User: The target is a DUF2007 domain-containing protein from Archaea: MEGAIIEVCSGDTAFTIVPENPPEISIEAIVERIEKSGFSCSLSSKFCHTFDGEFEMTLYPSGRLLVRAPNIEEAKKIAALHIGEWLAS

The starting antibody Fv, with VH and VL each numbered sequentially: VH: EVQLVESGGGVVQPGRSLRLSCAASGFTFSKFRMHWVRQAPGKGLEWVAVISGNGNNKYYADSVKGRFTISRDNSKSTLYLQMNNLRAEDTAVYYCARPLVTRIGGYKYYLTGLAYWGQGTLVTVSS VL: QSVLTQPPSVSAAPGQKVTISCSGSSSNFEEMDFSWYQQLPGTAPKLLIYDDDKRPSGIPDRFSGSKSGTSATLGITGLQTGDEADYYCGTWDVIRSRYVFGGGTKLTVL

Backbone model:
């Protein structure tokens, strides 16, 4: 799994994962899938959805995922579970 | 009816600890993020901390990080703030607050606006 | 560090209109929702506006909100003496996982 991963803040470690393949399904369907995996959507706005689980993650309509995880390897695992089909071909 | 009632405020000396509670009722507590917000006398609102519904994700203002701990007990519908190593600048009214939720098309949307607030509990840190 | 800047005070006569600005220090605020809070003397804050321009149930339509870029504006028309309060803007900084309030604006109705 490779996409573009950017560390956002060193003090509150977070990573933005940008998918290579934009989603072909509705954002609502993706939200429902994430919720069934043990995450709860705790915040919705016209810009993004934030989920609470093992780690906080925020999904944008483009498929971009912001993951608040302790290191890049944990962020990659969460991204692979939820947006893996959009990251690499 | 949503209600939030803070307790545990009082007068303490610098360097001491205090634990605040916020009793919640009228909603499914475990579904909501919960916030602590404080207001020093004559000053503006200052966000302190937030905790996720499941209790796993916690975030703090820089001014309290390392000294304060937010927690919750979902079986008691109670939010907590453990305040250690208190300083004079921690003197404030402390509010707990809950975000707004709305329903559109049968779907719940948990929003960022803080729709429900308790009446607050006063913490005074003074020699 | 993300900052929301408000004028310290505004005033207007009963029946008039006033606006209160809230200016974000970062371009990141372009993609964040703003809320407005009213705090009457001696009371807890009350949500007036959420999602930039929406009113919770029970808030009269003479309160309005708007956003342009990183700046939000609260508008109050038909001013009443009971509107005398402190007003705060706020937003959830999704990038840093922190809530941010503006410094507050004291409204005086003359």
């Amino acid at each position: 799994m490779e996409g573009a991963i950017i560390e956002v803040c060193s003090g509150d470690t977070a990573f933005t994962i940008v998918p290579e393949n934009p989603p072909e399904i509705s954002i609502e369907a993706i939200v429902e899938r994430i919720e069934k995996s043990g995450f709860s959507c705790s915040l919705s706005s016209k810009f993004c959805h934030t989920f609470d689980g093992e780690f906080e993650m925020t999904l944008y309509p483009s498929g971009r995922l912001l993951v608040r995880a302790p290191n890049i390897e944990e962020a990659k695992k969460i991204a692979a579970l939820h947006i893996g089909e959009w990251l690499a071909s | 009816e949503v209600q939030l009632v803070e307790s545990g405020g009082g007068v303490v000396q610098p360097g001491r600890s205090l634990r605040l509670s916020c009793a919640a009722s009228g909603f499914t507590f475990s579904k909501f993020r919960m916030h602590w917000v404080r207001q020093a006398p004559g000053k503006g609102l200052e966000w302190v901390a937030v905790i996720s519904g499941n209790g796993n994700n916690k975030y703090y203002a820089d001014s309290v990080k390392g000294r304060f701990t937010i927690s919750r007990d979902n079986s008691k519908s109670t939010l907590y703030l453990q305040m250690n190593n208190l300083r004079a600048e921690d003197t404030a009214v402390y509010y707990c607050a809950r975000p707004l939720v709305t329903r559109i098309g049968g779907y719940k949307y948990y929003l960022t606006g803080l729709a429900y607030w308790g009446q607050g509990t006063l913490v005074t840190v003074s020699s | 560090q993300s900052v929301l800047t408000q004028p310290p005070s505004v005033s207007a006569a009963p029946g008039q209109k006033v606006t209160i600005s809230c200016s974000g220090s970062s371009s990141n605020f372009e993609e964040m929702d703003f809320s407005w809070y009213q705090q009457l003397p001696g009371t807890a804050p009350k949500l007036l506006i959420y999602d930039d321009d929406k009113r919770p149930s029970g808030i009269p339509d003479r309160f309005s909100g708007s956003k342009s870029g990183t700046s939000a504006t609260l508008g109050i028309t038909g001013l009443q003496t009971g509107d005398e309060a402190d007003y705060y803007c706020g937003t959830w900084d999704v990038i840093r996982s922190r809530y941010v309030f503006g410094g507050g604006t004291k409204l005086t109705v003359l």

Advisor: Every structure and binding effect described here is computed, not measured.

User: What does VL Ser97Leu do in the first round?

Advisor: It is predicted to weaken binding greatly. This CDR-L3 serine hydrogen-bonds to target Glu56 and Arg68 and rests against the arginine. The mutant has no reliable bound model, but leucine probably brings too much nonpolar bulk to a charged spot. The starting sequence remains the working design.

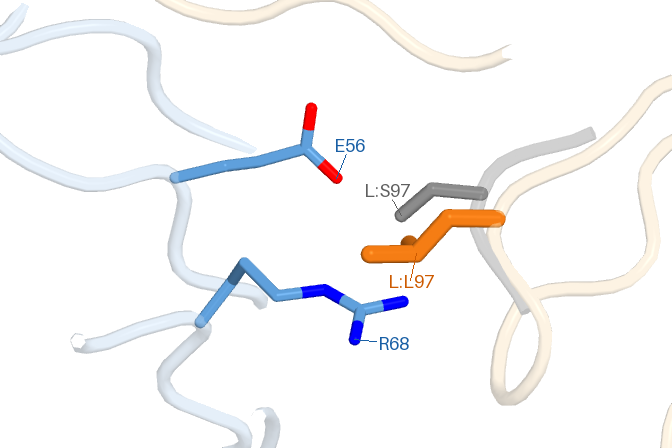
VL Ser97Leu beside target Glu56 and Arg68, with the old side chain gray, the new one orange and target residues blue. Each close-up shows one of several predicted models, with close polar atoms joined by dashes; some don't hold up in repeat predictions, and the text doesn't count them.

User: What about VH Asn54Val/VL Ser97Asp?

Advisor: The pair ranks lower and is dropped. VH Asn54, in CDR-H2, only grazes target Asp52 and Gly53, while aspartate at VL 97 would put negative charge near target Glu56. Repulsion is plausible, though the variant cannot be placed with confidence.

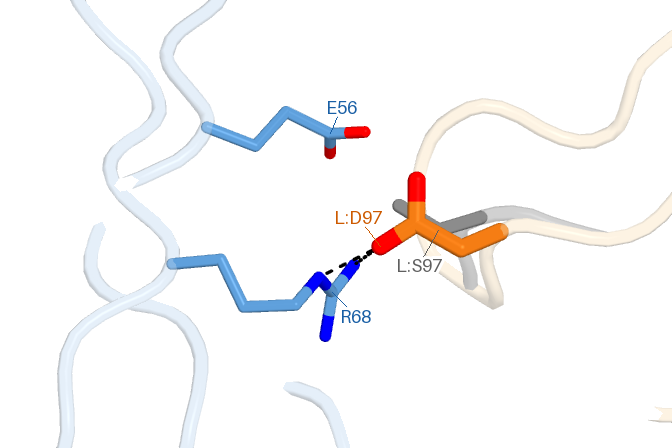
VL Ser97Asp with target Glu56 and Arg68.

User: How does VH Arg33Thr fare?

Advisor: Predicted affinity is lower, so arginine stays. From CDR-H1 it forms salt bridges with target Asp52 and Glu56 and a hydrogen bond with Ser42. Threonine, short and neutral, scarcely reaches Ser42 and Asp52. New contacts from VH Asn56 and Tyr110 apparently cannot replace the charge pairing.

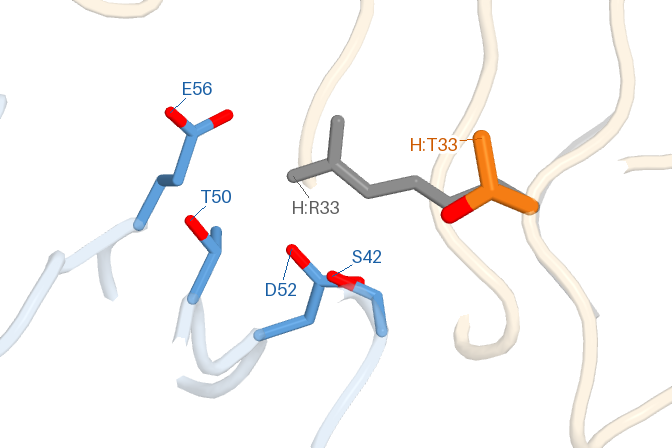
VH Arg33Thr with target Ser42, Thr50, Asp52 and Glu56.

User: And VL Asp33Trp/Ser97Glu?

Advisor: This is predicted to destabilize the complex severely and is discarded. VL Asp33, in CDR-L1, lies against target Phe47. Tryptophan might crowd that ring, or the new glutamate might repel target Glu56, but there is no trustworthy structure to decide between them.

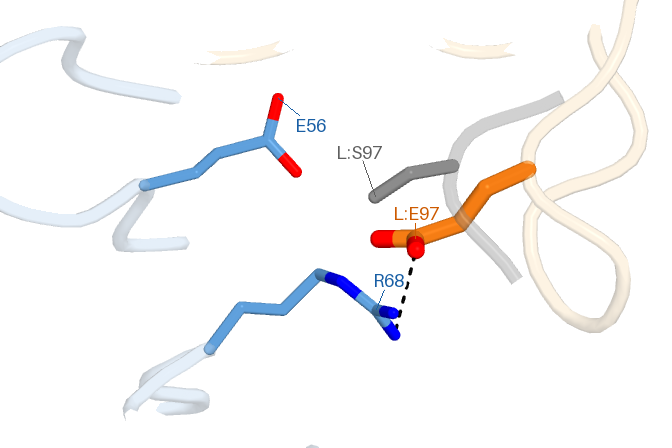
VL Ser97Glu near target Glu56 and Arg68.

User: What happens with VL Ser97Asp alone?

Advisor: It ranks far lower than the working design, with no dependable binding mode. Leucine and aspartate each fare badly alone, suggesting that serine's small hydroxyl suits the space by target Glu56 and Arg68, so it stays. The contacts do not explain why the loss is milder alongside VH Asn54Val.

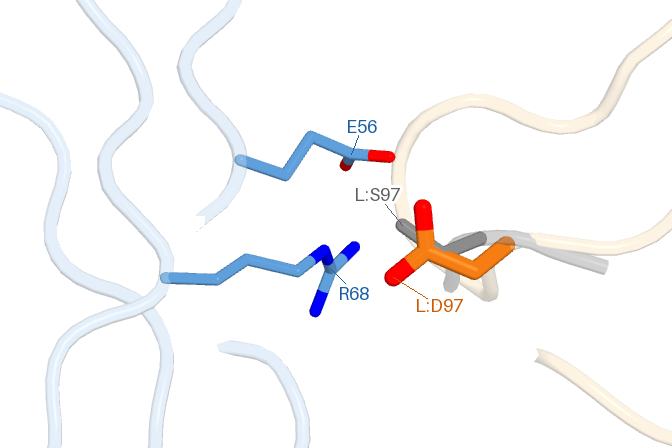
The single mutation VL Ser97Asp beside target Glu56 and Arg68.

User: What does VL Val94Trp do?

Advisor: It is predicted to diminish binding sharply and is set aside. This CDR-L3 valine sits against target Thr58, and its backbone hydrogen-bonds to target Arg68. The mutant's placement is uncertain, but a large indole may not fit without displacing the loop.

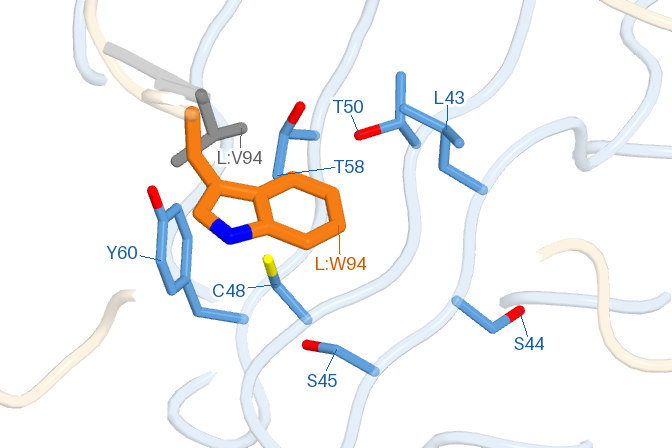
VL Val94Trp among target Leu43, Cys48, Thr50, Thr58 and Tyr60.

User: How about VL Asp33Thr/Trp92Arg?

Advisor: The pair is predicted to strengthen binding and becomes the working design. VL Trp92, in CDR-L3, leans on target Leu43. Arginine keeps that contact, touches and hydrogen-bonds to target Thr50, and forms a salt bridge with Glu56. Its hydrocarbon stem and charged tip seem to suit this mixed surface. VL Thr33 retains target Phe47 and adds Lys46, so either mutation could contribute.

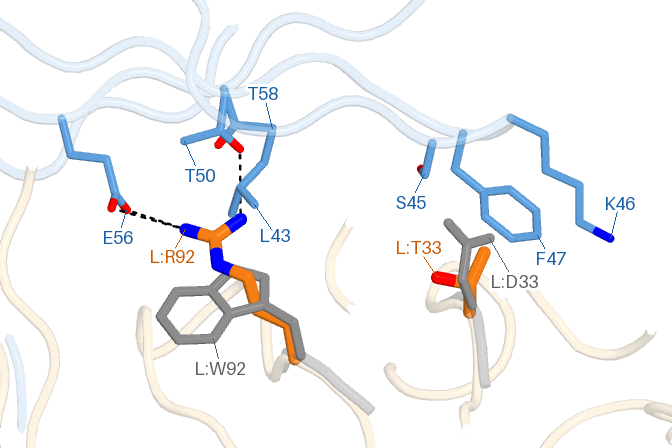
VL Asp33Thr/Trp92Arg with target Leu43, Lys46, Phe47, Thr50 and Glu56.

User: What follows from VH Tyr110Val?

Advisor: Predicted affinity is about the same, and tyrosine is retained. Valine loses the packing against target Ser42 but preserves this CDR-H3 position's main-chain hydrogen bond to the backbone of target Ser44. That bond may matter more than the ring.

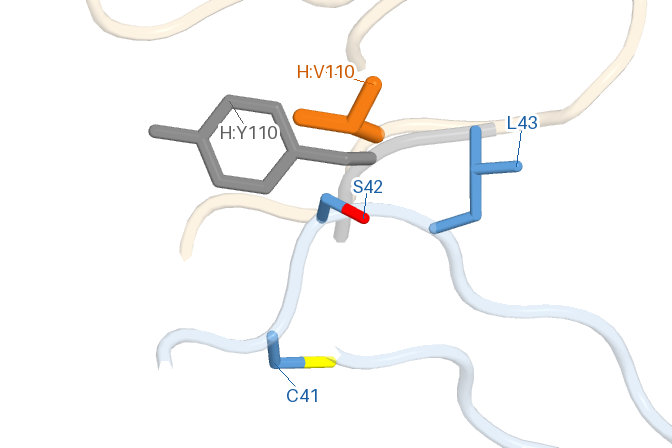
VH Tyr110Val along target Cys41, Ser42 and Leu43.

User: And VH Asn56Pro/Tyr59Ser?

Advisor: These CDR-H2 mutations are predicted to weaken binding and are not kept. VH 56 only brushes target Gly53 either way, but VH Tyr59 lies against target Glu56 and Arg68, where serine makes no lasting contact. VH Arg33 loses its hydrogen bond to target Ser42 and its contact with Leu43, and VH Lys65 its salt bridge to target Asp12, although VL Arg92 gains bonds to Ser42. The missing ring is a likely cost, but proline could also strain the loop.

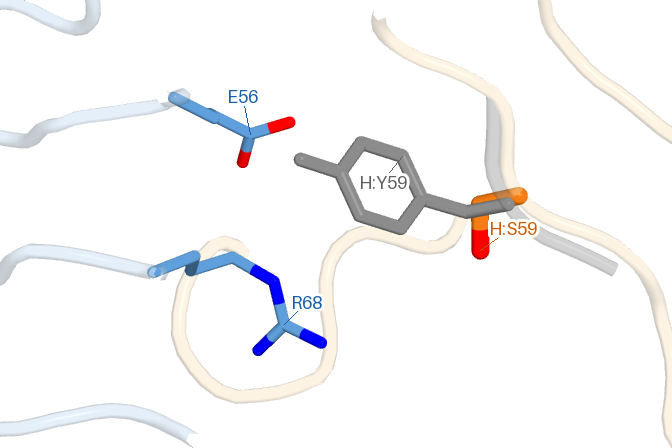
VH Tyr59Ser beside target Glu56 and Arg68.

User: What about VH Ser52Phe/Asn57Ile?

Advisor: Predicted affinity is much lower, so the working design stands. In CDR-H2, VH Ser52 nestles against target Asp52, and VH Asn57 hydrogen-bonds to the target backbone at Gly53 and Glu54. No convincing complex emerges for the variant. Hydrophobic replacements probably suit this acidic loop poorly.

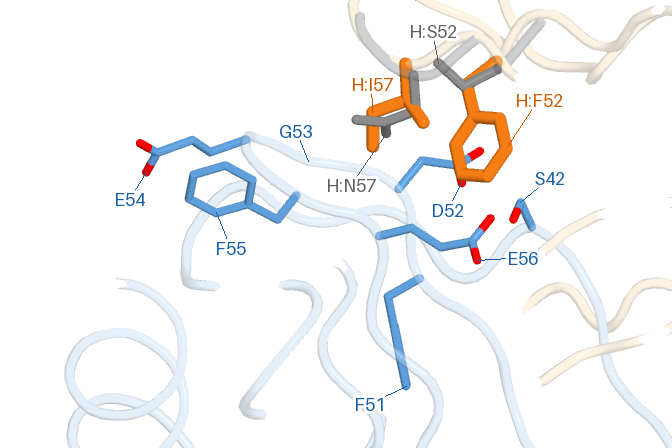
VH Ser52Phe/Asn57Ile overlaid on the earlier design's pose, near target Asp52, Gly53 and Glu54.

User: What does VH Thr112Ser do?

Advisor: It is predicted to boost binding and is carried forward. The CDR-H3 threonine presses on target Leu43, which serine hardly meets. VL Arg92 trades its hydrogen bond with target Thr50 for bonds to the side chain and backbone of Ser42. Meanwhile, VH Arg33 loses contact with target Leu43, and VH Lys65 its salt bridge to target Asp12. Removing a methyl group may let neighbors settle differently, but the contacts do not clearly explain the gain.

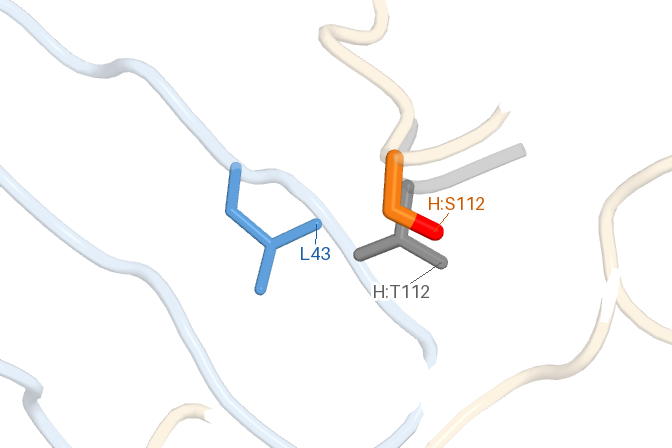
VH Thr112Ser next to target Leu43.

User: How does VH Tyr110Val/VL Met32Arg compare?

Advisor: It ranks lower and is dropped. VH Val110 keeps the contacts with target Ser42 and Ser44 and adds Cys41. VL 32, in CDR-L1, skims target Phe47 before and after, but neighboring VL Glu31 loses its packing against that ring. Since the valine alone is neutral in an earlier round, the arginine is the likelier cause.

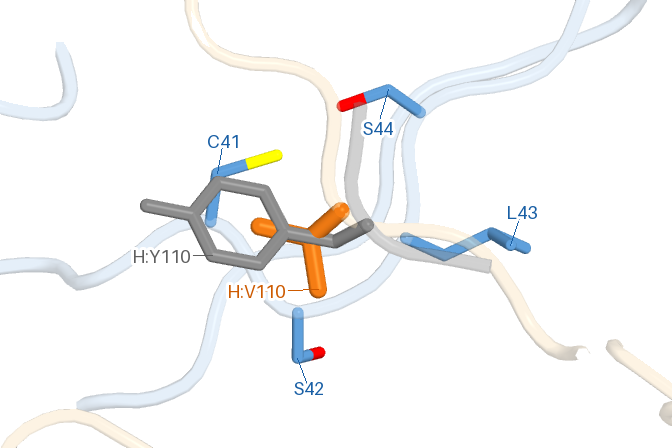
VH Tyr110Val with target Cys41, Ser42, Leu43 and Ser44.

User: And VH Arg33Phe/Asn57Tyr?

Advisor: This is predicted to destabilize the complex greatly and is not adopted. No reliable structure results, but phenylalanine cannot reproduce arginine's salt bridges to target Asp52 and Glu56. Tyrosine may also be too large to copy asparagine's hydrogen bond to the target Gly53 backbone.

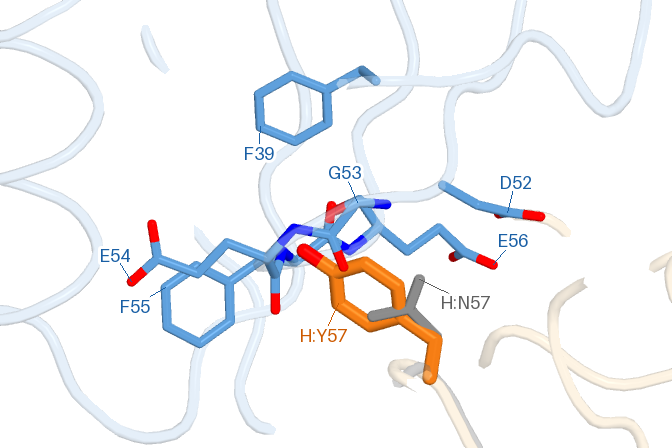
VH Asn57Tyr overlaid on the earlier design's pose, near target Asp52, Gly53, Glu54 and Glu56.

User: What about VH Tyr110Met/Leu111Tyr?

Advisor: It ranks about level, leaving the working design unchanged. VH Met110 keeps the packing against target Ser42 and the backbone bonding to Ser44, while VH 111 stays at the fringe of the interface. VH Arg33 gains packing against target Asp52, and VL Arg92 recovers its salt bridge to target Glu56, which varies between models, without evident benefit.

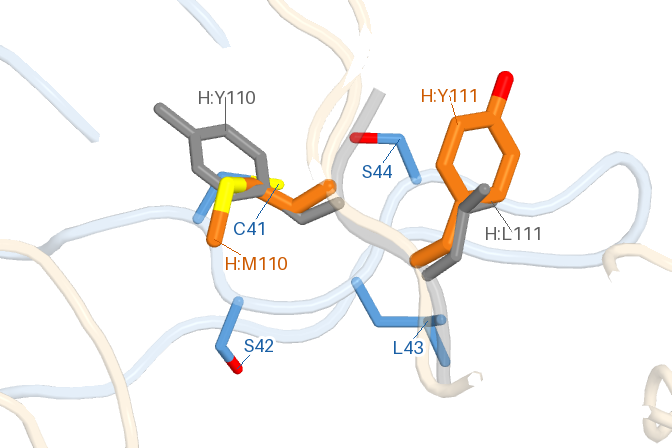
VH Tyr110Met/Leu111Tyr along target Cys41, Ser42, Leu43 and Ser44.

User: How does VL Glu31Leu/Arg92Leu fare?

Advisor: It is predicted to diminish binding and is discarded. VL Leu31 still meets target Phe47 but forfeits the salt bridge to Arg64. VL Leu92 only grazes target Leu43, losing the hydrogen bonds to Ser42 and the packing against Thr50. New bonds from VH Asn54 and Asn57 to the target backbone apparently do not compensate.

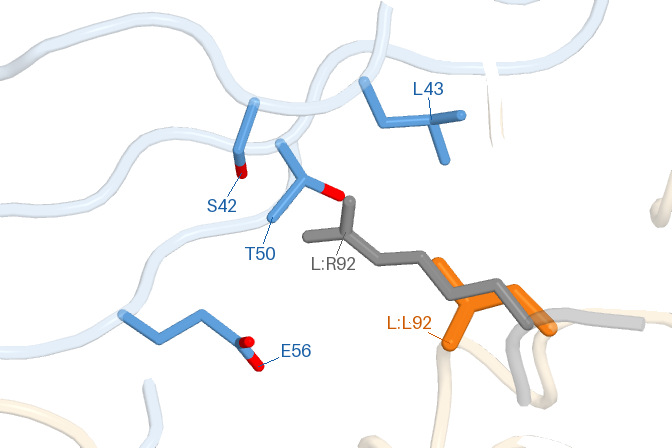
VL Arg92Leu with target Ser42, Leu43, Thr50 and Glu56.

User: What does VH Tyr107Lys/Tyr109Ser do?

Advisor: Predicted affinity is higher, and both CDR-H3 mutations join the working design. VH 107 has no persistent target contact as either residue, and VH Ser109 gives up tyrosine's contact with target Ser44. The contacts do not explain this improvement, and neither mutation can be credited alone.

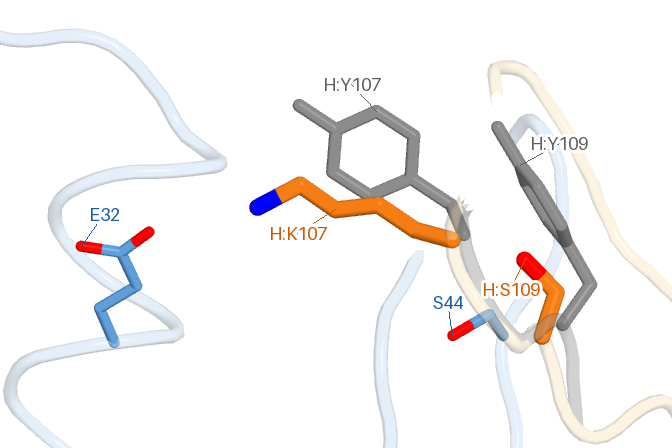
VH Tyr107Lys/Tyr109Ser with target Glu32 and Ser44.

User: Which design is best overall?

Advisor: The one combining VH Tyr107Lys/Tyr109Ser/Thr112Ser with VL Asp33Thr/Trp92Arg, which ranks far higher than the start: VH: EVQLVESGGGVVQPGRSLRLSCAASGFTFSKFRMHWVRQAPGKGLEWVAVISGNGNNKYYADSVKGRFTISRDNSKSTLYLQMNNLRAEDTAVYYCARPLVTRIGGKKSYLSGLAYWGQGTLVTVSS VL: QSVLTQPPSVSAAPGQKVTISCSGSSSNFEEMTFSWYQQLPGTAPKLLIYDDDKRPSGIPDRFSGSKSGTSATLGITGLQTGDEADYYCGTRDVIRSRYVFGGGTKLTVL

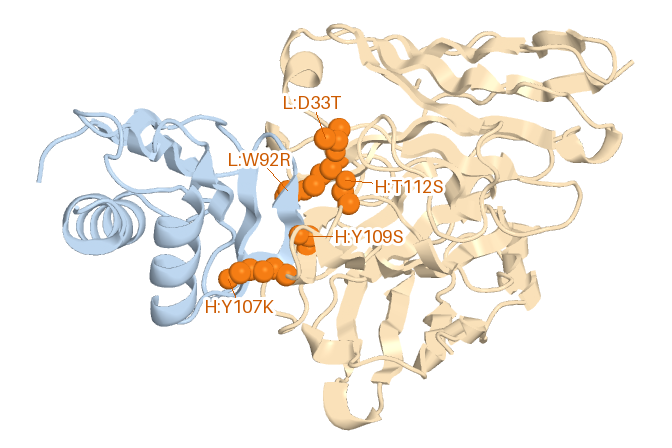
The whole final complex, with the target pale blue, the binder pale orange and side chains that differ from the start as orange spheres.

User: What does this target want from a binder?

Advisor: The predictions favor matched charges around the target's strands. Arginines at VH 33 and VL 92 serve the patch formed by target Ser42, Leu43, Thr50, Asp52 and Glu56. VL Glu31 pairs with target Arg64, VL Asp52 with target Lys46, and VH Lys65 and VL Arg98 with target Asp12, although none of these outer pairings is tested alone.

They also favor compact side chains at close contacts: serine at VL 97, valine at VL 94 against target Cys48 and Thr58, and serine at VH 112. Paired mutations give less direct support to VL Thr33, polar VH Ser52 and Asn57, and aromatic VH Tyr59. VH 110 seems to work mainly through its backbone bond to target Ser44 and tolerates other side chains.

The predictions argue against replacing the interface arginines with neutral residues, putting leucine or an acid at VL 97, placing a large ring at VL 94, or facing the target's Asp52 to Glu56 loop with bulky hydrophobic groups in place of small polar ones.